# Side-chain substitutions in a minibinder against a VapC toxin

The target is a VapC family toxin of a type II toxin-antitoxin system from Betaproteobacteria, possibly one domain of the full protein.

Target sequence: MIYLDTSVLGAIFFREAGAANLVAQLESQRKAKLMISAWTLTEMASIGGIKQRTGAINAATRQQAIANFQRFASMHLVTVEIDPADFRTAAVLIESPAILRAGDALHHASASHRTTPH

Starting minibinder, 72 residues: SKKAAIKAFKDLREKMKKIFDKVMNGELDDEDEDENEKAFRALKMAAKFNQFLNKYDAIMEALEEADDDDDN

Computed backbone of the complex, before any changes:
């Protein structure tokens, strides 16, 4: 399974430059099933809100992008549930030398619990 | 004419949107394909359609700026 980073999904669904190159790079490793965490759904909503507030997209574009992402995720992605224990694991990861942000640490914690990380 | 060009680009956008929706709904999937092939077709279409929309918006903005019918 390949874990899809929110930054990659954001590039694809919110019209960022370089999205086609990112997809091609992911496809070169395509022997694994694609997955996200349940937290990714919240992160995508946050990205949409930020882009609308900064004027990068309007409200209609934001709604379309979110709907398109949700349609894609429901059809093609494995969504990993988040347990209360994943928050404790994420806190430990943030204290490590790797210097992870909270959202990134939670993704690592949930993915490690249920699948092999990439 | 500018009006004909605007209509042509709007018609193209609608055609691209229909293809995009069919791909995103899995309507063009082959039953012999594995799940990754289906997923990457959808991802490639999403990236391609969004790239098209960026070009479309730029073209329509340029045509609107040059449109003689907007002289008020």
């Amino acid at each position: 399974m390949i874990y899809l980073d929110t930054s990659v999904l954001g590039a694809i669904f919110f019209r960022e430059a370089g999205a086609a190159n990112l997809v091609a790079q992911l496809e070169s490793q395509r022997k694994a099933k694609l997955m996200i965490s349940a937290w990714t759904l919240t992160e995508m909503a946050s990205i949409g809100g930020i882009k609308q507030r900064t004027g990068a997209i309007n409200a209609a574009t934001r709604q379309q992008a979110i709907a398109n992402f949700q349609r894609f995720a429901s059809m093609h992605l494995v969504t990993v549930e988040i347990d209360p224990a994943d928050f404790r694991t994420a806190a430990v990861l943030i204290e490590s030398p790797a210097i992870l942000r909270a959202g990134d640490a939670l993704h690592h914690a949930s993915a490690s619990h249920r699948t092999t990380p990439h | 004419s500018k009006k004909a060009a605007i209509k042509a680009f709007k018609d193209l956008r609608e055609k691209m949107k229909k293809i995009f929706d069919k791909v995103m709904n899995g309507e063009l999937d082959d039953e012999d394909e594995d799940e990754n092939e289906k997923a990457f077709r959808a991802l490639k279409m999403a990236a391609k359609f969004n790239q098209f929309l960026n070009k479309y918006d730029a073209i329509m903005e340029a045509l609107e700026e040059a449109d003689d019918d907007d002289d008020n």

The binder meets the site with two helices. Helix 1 faces the target's Asn68, Arg71 and Phe72. Helix 2 runs from a target loop at Lys31 to Lys33, across a nonpolar surface that includes Ile12, Phe13, Val23 and Phe72, to another loop bearing Arg15.

All structures and binding effects here come from prediction, so they are plausible estimates and not measurements. Substitutions are always in the binder, and each mutant is made from and compared with the parent, the best design so far.

## 1. Asp21Glu

After Asp21Glu, the binder is predicted to hold the target more loosely than the parent does. Asp21, on helix 1, forms a salt bridge with the target's Arg71, whereas Glu21 finds no stable partner. The charge is unchanged, so the extra methylene probably misplaces the carboxylate. Asp21 stays.

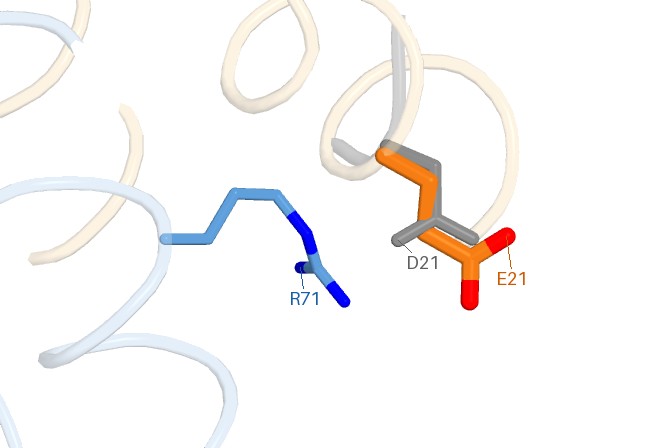
Asp21Glu beside the target's Arg71, with the old side chain in gray, the new one in orange and target residues in blue. Only one of the repeated predictions is pictured each time, with dashes for its possible hydrogen bonds; the description keeps to bonds found in a majority of the models.

## 2. Leu53Trp + Asn54Tyr

With Leu53Trp + Asn54Tyr, the binder underperforms the parent in the prediction. Both original helix 2 residues lie against the target's Arg15. Trp53 instead contacts and hydrogen-bonds to the target's Thr61, while Tyr54 still touches Arg15 but lacks the asparagine's bond to its backbone. Distant hydrogen bonds from the binder's Asn25 and Asn36 also vanish, suggesting that the bulky pair shifts the pose. Neither is kept.

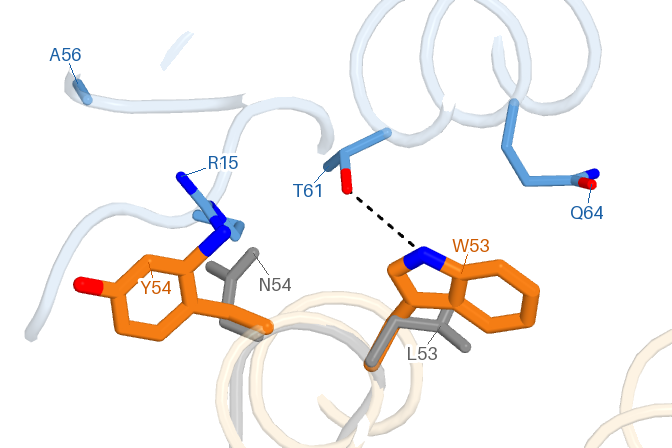
Leu53Trp + Asn54Tyr near the target's Arg15, Ala56, Thr61 and Gln64, with the old binder laid onto the new pose.

## 3. Asn50Lys

As I read the prediction, Asn50Lys is a large loss for binding. Asn50, on helix 2, hydrogen-bonds to the backbone of the target's Ile12 and rests against Arg15. The mutant cannot be placed with confidence, so its contacts are unknown. A long cation plausibly fits badly where a compact amide sat beside an arginine. The parent stands.

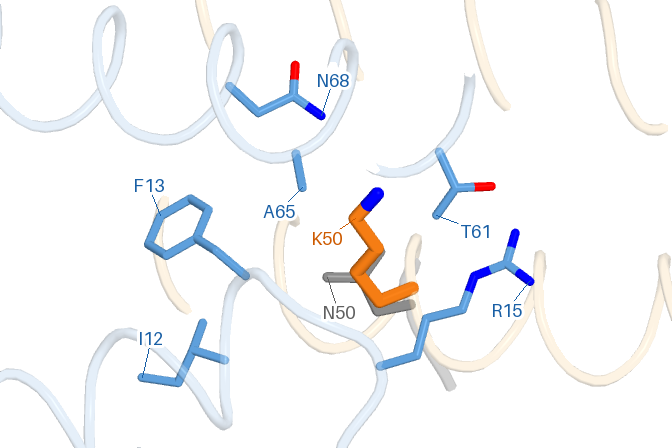
Asn50Lys with the target's Ile12, Phe13, Arg15, Thr61, Ala65 and Asn68.

## 4. Asn25Met

Asn25Met gives a looser predicted hold than the parent's. On helix 1, a hydrogen bond to the target's Arg71 becomes simple packing against it. This arginine appears to favor a polar partner, and methionine is dropped.

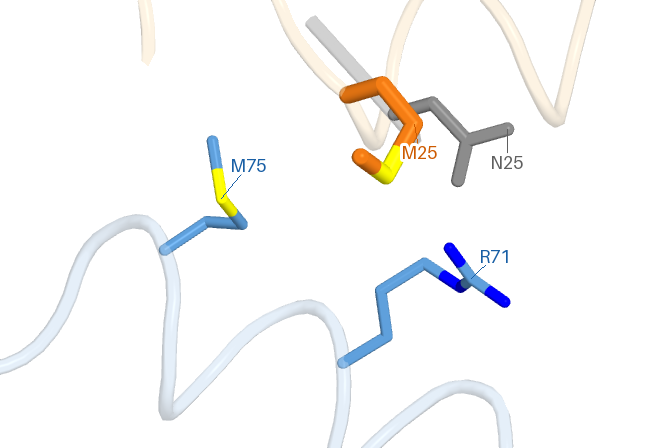
Asn25Met with the target's Arg71 and Met75.

## 5. Glu35Asp + Phe40Met

Assessed computationally, Glu35Asp + Phe40Met outperforms the parent. Early in helix 2, Glu35 only grazes the target's Lys33, but the shorter Asp35 settles against it in a salt bridge. Phe40 covers the target's Leu26, Glu27, Arg30 and Leu34, while flexible Met40 covers Val23, Leu26 and Glu27.

The binder's Asn36 also gains contact with the target's Lys31, and its Glu37 forms a salt bridge there. This end of the helix seems better seated, though we cannot credit either substitution alone. The mutant becomes the parent.

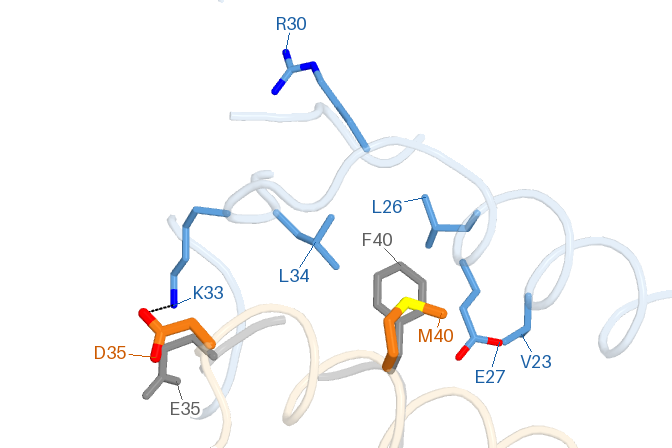
Glu35Asp + Phe40Met with the target's Val23, Leu26, Glu27, Arg30, Lys33 and Leu34.

## 6. Asn25Asp + Ala42Lys

Asn25Asp + Ala42Lys is a predicted gain for binding. Asp25 turns the hydrogen bond with the target's Arg71 into a salt bridge. On helix 2, Ala42 reaches only the target's Phe72, whereas Lys42 lies along Phe72, Met75 and His76 and hydrogen-bonds to the histidine. Lysine can do both because its charged tip sits on a hydrocarbon stem.

Nearby, the binder's Ala46 loses its firm contact with the target's Phe13. Either substitution could supply the net gain, and both carry forward.

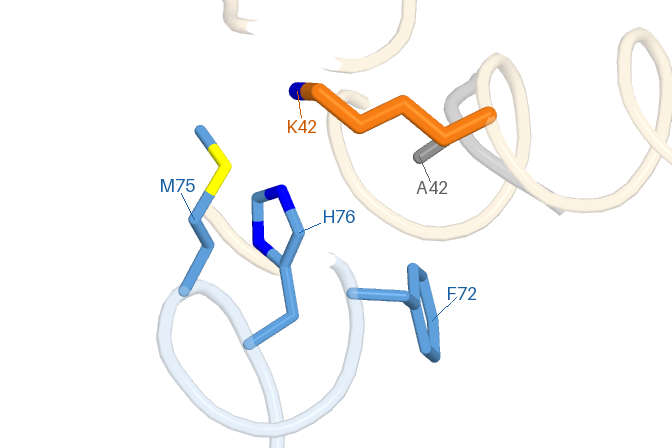
Ala42Lys with the target's Phe72, Met75 and His76.

## 7. Leu43Ala

After Leu43Ala, the binder is expected to hold on far more loosely than the parent. Leu43 projects from helix 2 into the target's cluster of Ile12, Phe13, Val23 and Phe72. With alanine, no reliable pose emerges. A lone methyl group presumably leaves the hydrophobic center unfilled, so leucine stays.

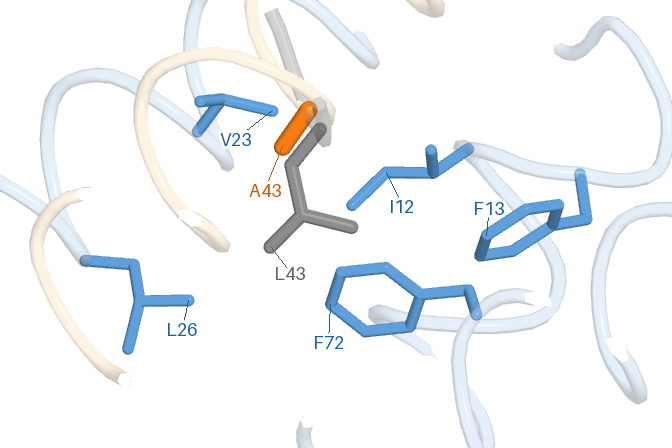
Leu43Ala laid onto the earlier pose, with the target's Ile12, Phe13, Val23, Leu26 and Phe72.

## 8. Ala46Thr

With Ala46Thr, the modelled binder outperforms the parent. One turn beyond Leu43, Ala46 merely brushes the target's Ile12 and Phe13, and Thr46 packs against both. The slightly larger, branched side chain probably fills a small gap, outweighing a lost contact between the binder's Lys42 and the target's Met75. This is the new parent.

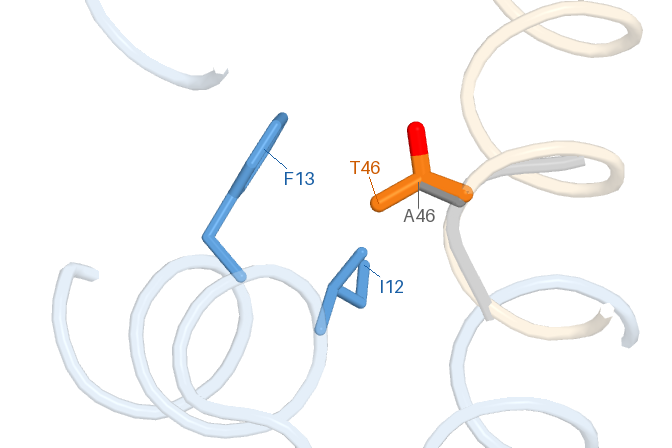
Ala46Thr with the target's Ile12 and Phe13.

## 9. Lys42Val + Asp57Pro

I read Lys42Val + Asp57Pro as a large predicted loss. No pose is trustworthy, so we reason from what is removed. Valine cannot reproduce the lysine's hydrogen bond to the target's His76. Proline gives up the salt bridge from Asp57 to the target's Arg15 and may also distort helix 2. Either could be responsible, and neither is kept.

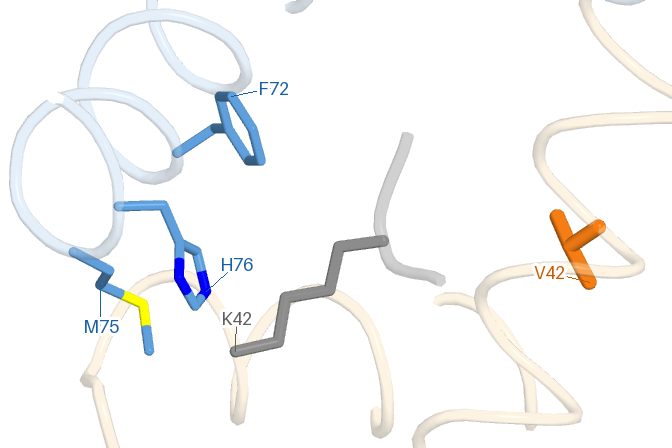
Lys42Val laid onto the earlier pose, with the target's Phe72, Met75 and His76.

## 10. Glu37Leu + Leu53Phe

After Glu37Leu + Leu53Phe, the predicted grip is much weaker than the parent's. Leu37 contacts the target's Arg30 in place of the glutamate's salt bridge with Lys31. Phe53 still leans on the target's Arg15, but the backbone hydrogen bond from position 53 is gone. The binder's Arg13 also comes close to that arginine, pairing like charges. New hydrogen bonds from the binder's Asn36 and Asn50 apparently do not compensate, and the parent stands.

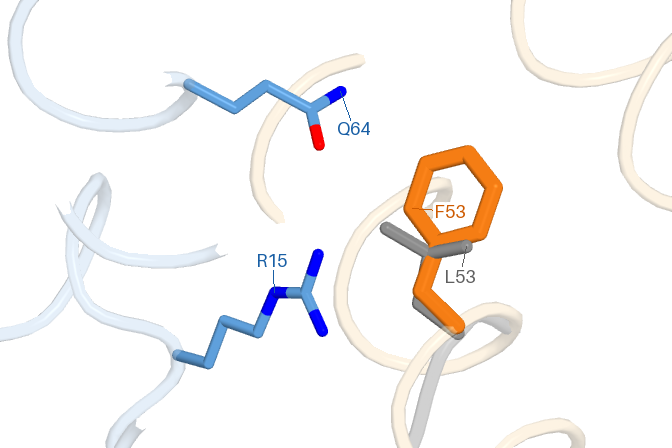
Leu53Phe with the target's Arg15 and Gln64.

## 11. Lys38His + Ala47Tyr

Lys38His + Ala47Tyr falls far short of the parent in the calculation. Position 38 hardly reaches the target's His76 with either side chain. Ala47 fits against the target's Ala19 and Ala20, and Tyr47 extends to Val23 as well. However, the binder's Leu43 loses Val23, and its Asn54 loses the bond to the target's Arg15 backbone. The ring may prop helix 2 away from the surface, although its effect is not isolated. Both are discarded.

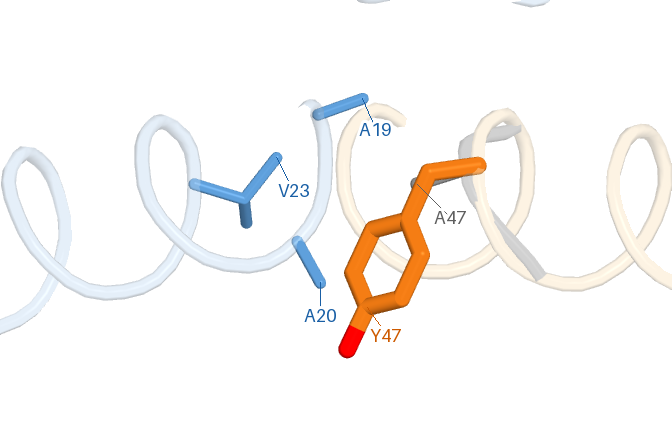
Ala47Tyr with the target's Ala19, Ala20 and Val23.

## 12. Asp67Leu

By the prediction, Asp67Leu makes little difference to binding. Near the far end of helix 2, neither side chain keeps contact with the target, which probably explains why even removing a charge goes unnoticed. The parent is retained.

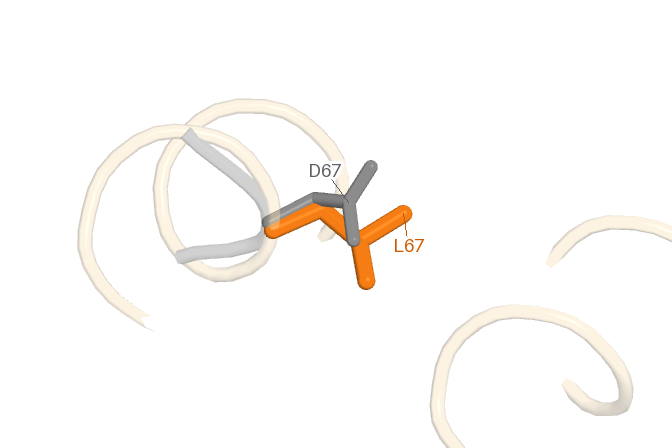
Asp67Leu, with no target residue close enough to be drawn.

## 13. Lys17Tyr + Lys44Asn

After Lys17Tyr + Lys44Asn, the binder is predicted to hold less tightly than the parent. On helix 1, Tyr17 contacts and hydrogen-bonds to the target's Gln64, which lysine scarcely reaches. On helix 2, Lys44 spans the target's Val23 and Glu27 and pairs with the glutamate's charge, while short, neutral Asn44 only skims them. The binder's Glu37 also releases the target's Lys31. The lost salt bridges likely outweigh the new contact, and neither substitution is kept.

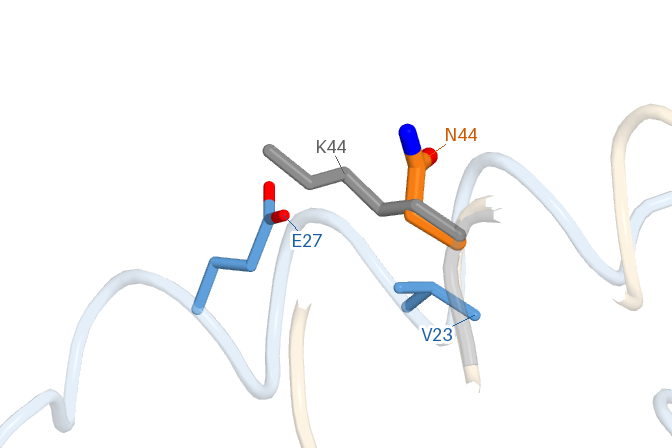
Lys44Asn with the target's Val23 and Glu27.

## 14. Asp35Tyr + Glu37Trp

Assessed in the same way, Asp35Tyr + Glu37Trp is expected to underperform the parent badly. The original carboxylates pair with the target's Lys33 and Lys31, respectively, and the mutant has no dependable pose. Large neutral rings are presumably a poor match for this positively charged loop. The acids stay.

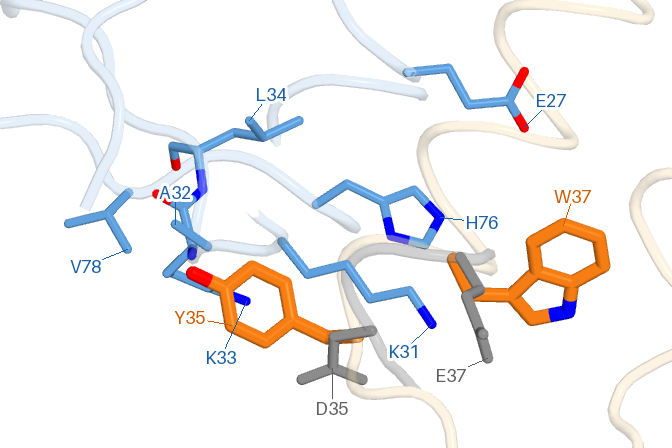
Asp35Tyr + Glu37Trp laid onto the earlier pose, with the target's Glu27, Lys31, Ala32, Lys33, Leu34, His76 and Val78.

## 15. Asp35Tyr + Asn54Glu

Asp35Tyr + Asn54Glu amounts to a large loss in predicted binding. Tyr35 lies against the target's Lys33 and His76 but cannot form a salt bridge. Asn54 hydrogen-bonds to both the backbone and side chain of the target's Arg15, whereas Glu54 makes no lasting contact despite its complementary charge. Both Tyr35 mutants fare poorly, but each carries a second substitution, so the blame remains unassigned. The parent is unchanged.

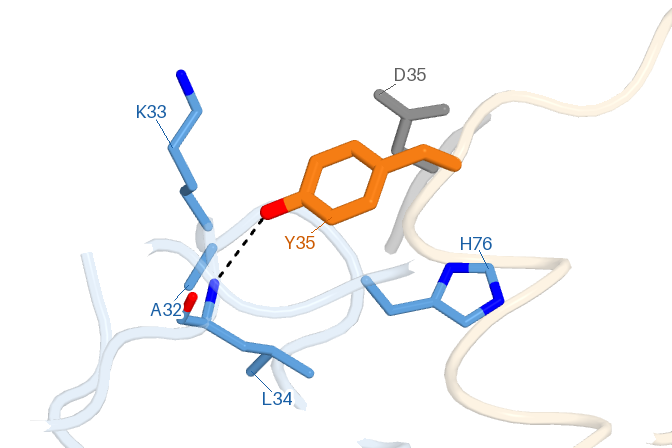
Asp35Tyr with the target's Ala32, Lys33, Leu34 and His76.

## 16. Met40Leu + Asn50Trp

With Met40Leu + Asn50Trp, the computed hold is far looser than the parent's. Leu40 keeps the target's Leu26 and Glu27 but trades Leu34 for Arg30. Trp50 retains a hydrogen bond to the target's Ile12 backbone and adds contact with Phe13. These local changes do not explain so large a drop. The binder's Asn36 and Glu37 both lose the target's Lys31, however, which may mean that the helix is reseated. Neither substitution carries forward.

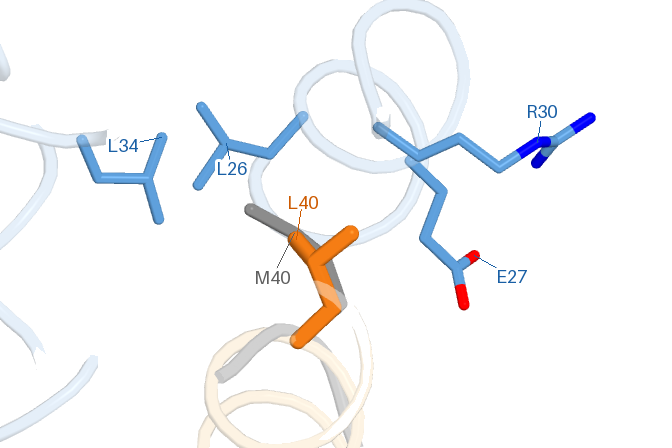
Met40Leu with the target's Leu26, Glu27, Arg30 and Leu34.

## 17. Arg41Lys

With Arg41Lys, the modelled binder performs like the parent. The charge is conserved, and neither side chain at this helix 2 position engages the target steadily. The binder's Lys42 regains the target's Met75 without evident benefit, so the parent remains.

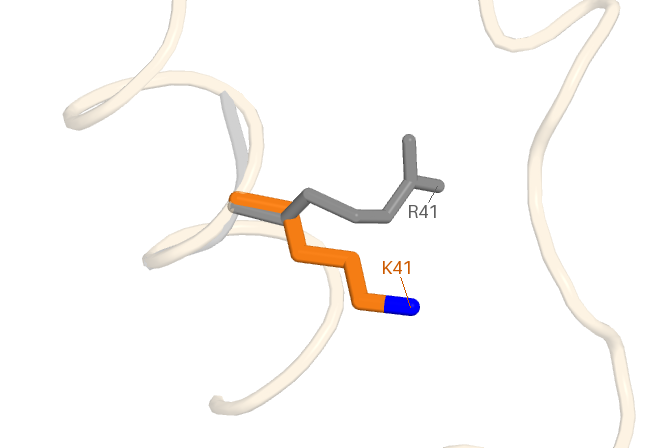
Arg41Lys, with no target residue near enough to appear.

## 18. Phe20Gln + Asp34Trp

The way I read it, Phe20Gln + Asp34Trp is a predicted loss. The binder's Phe20, on helix 1, rests on the target's Asn68, which Gln20 hardly reaches. In the binder's loop, Asp34 grazes the target's Lys31, and Trp34 finds no stable partner. The binder's Asp21 also loses its salt bridge to the target's Arg71, and its Met24 leaves Arg71 and Phe72. The phenyl ring may help seat helix 1, though the pair cannot be separated. Both are rejected.

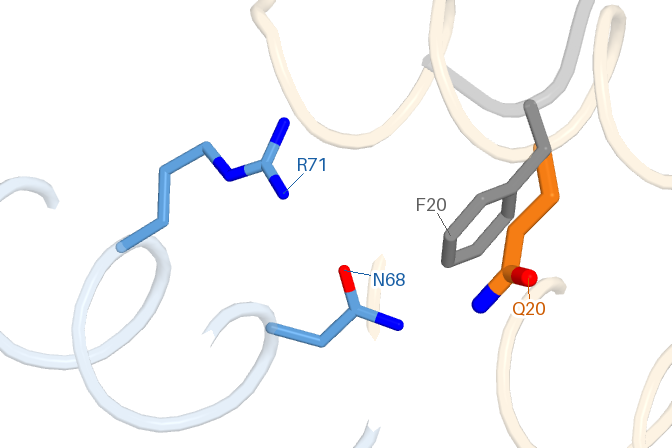
Phe20Gln with the target's Asn68 and Arg71.

## The resulting design

The best design is mutant 8, carrying Asn25Asp + Glu35Asp + Phe40Met + Ala42Lys + Ala46Thr. It is predicted to bind far better than the starting design, and its interface is modelled with confidence.

Final sequence: SKKAAIKAFKDLREKMKKIFDKVMDGELDDEDEDDNEKAMRKLKMTAKFNQFLNKYDAIMEALEEADDDDDN

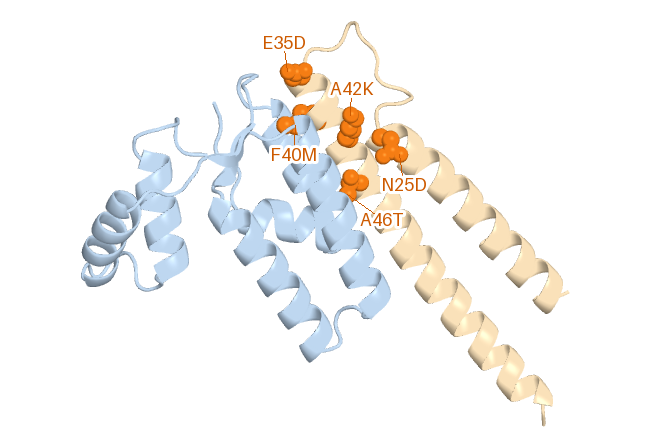
The final complex, with the target in pale blue, the binder in pale orange and side chains that differ from the start as orange spheres.

## What the target favors

The predictions favor a closely fitted hydrophobic center. The binder's Leu43 fills the target's Ile12, Phe13, Val23 and Phe72 cluster, and Thr46 adds modest bulk beside it. With less direct evidence, they favor flexible Met40, small Ala47 opposite the target's alanines, and Phe20 and Met24 along helix 1.

Around that center, they favor complementary charges of suitable length. The binder's Asp21 and Asp25 meet the target's Arg71, Asp35 meets Lys33, Glu37 meets Lys31, and Asp57 meets Arg15. The binder's Lys42 and Lys44 combine packing with polar bonds to the target's His76 and Glu27. Along the target's Ile12 to Arg15 stretch, the preferred binder residues are compact amides at 50 and 54, with leucine at 53.

The predictions argue against shrinking the binder's Leu43, lengthening Asp21, placing lysine at 50 or methionine at 25. Mutants that remove salt bridges or put aromatic rings at 35, 37, 47, 50, 53 or 54 also fare poorly, although those changes come in pairs and individual blame is uncertain. The substitutions tried at 41 and 67, away from the contact surface, leave predicted binding about the same.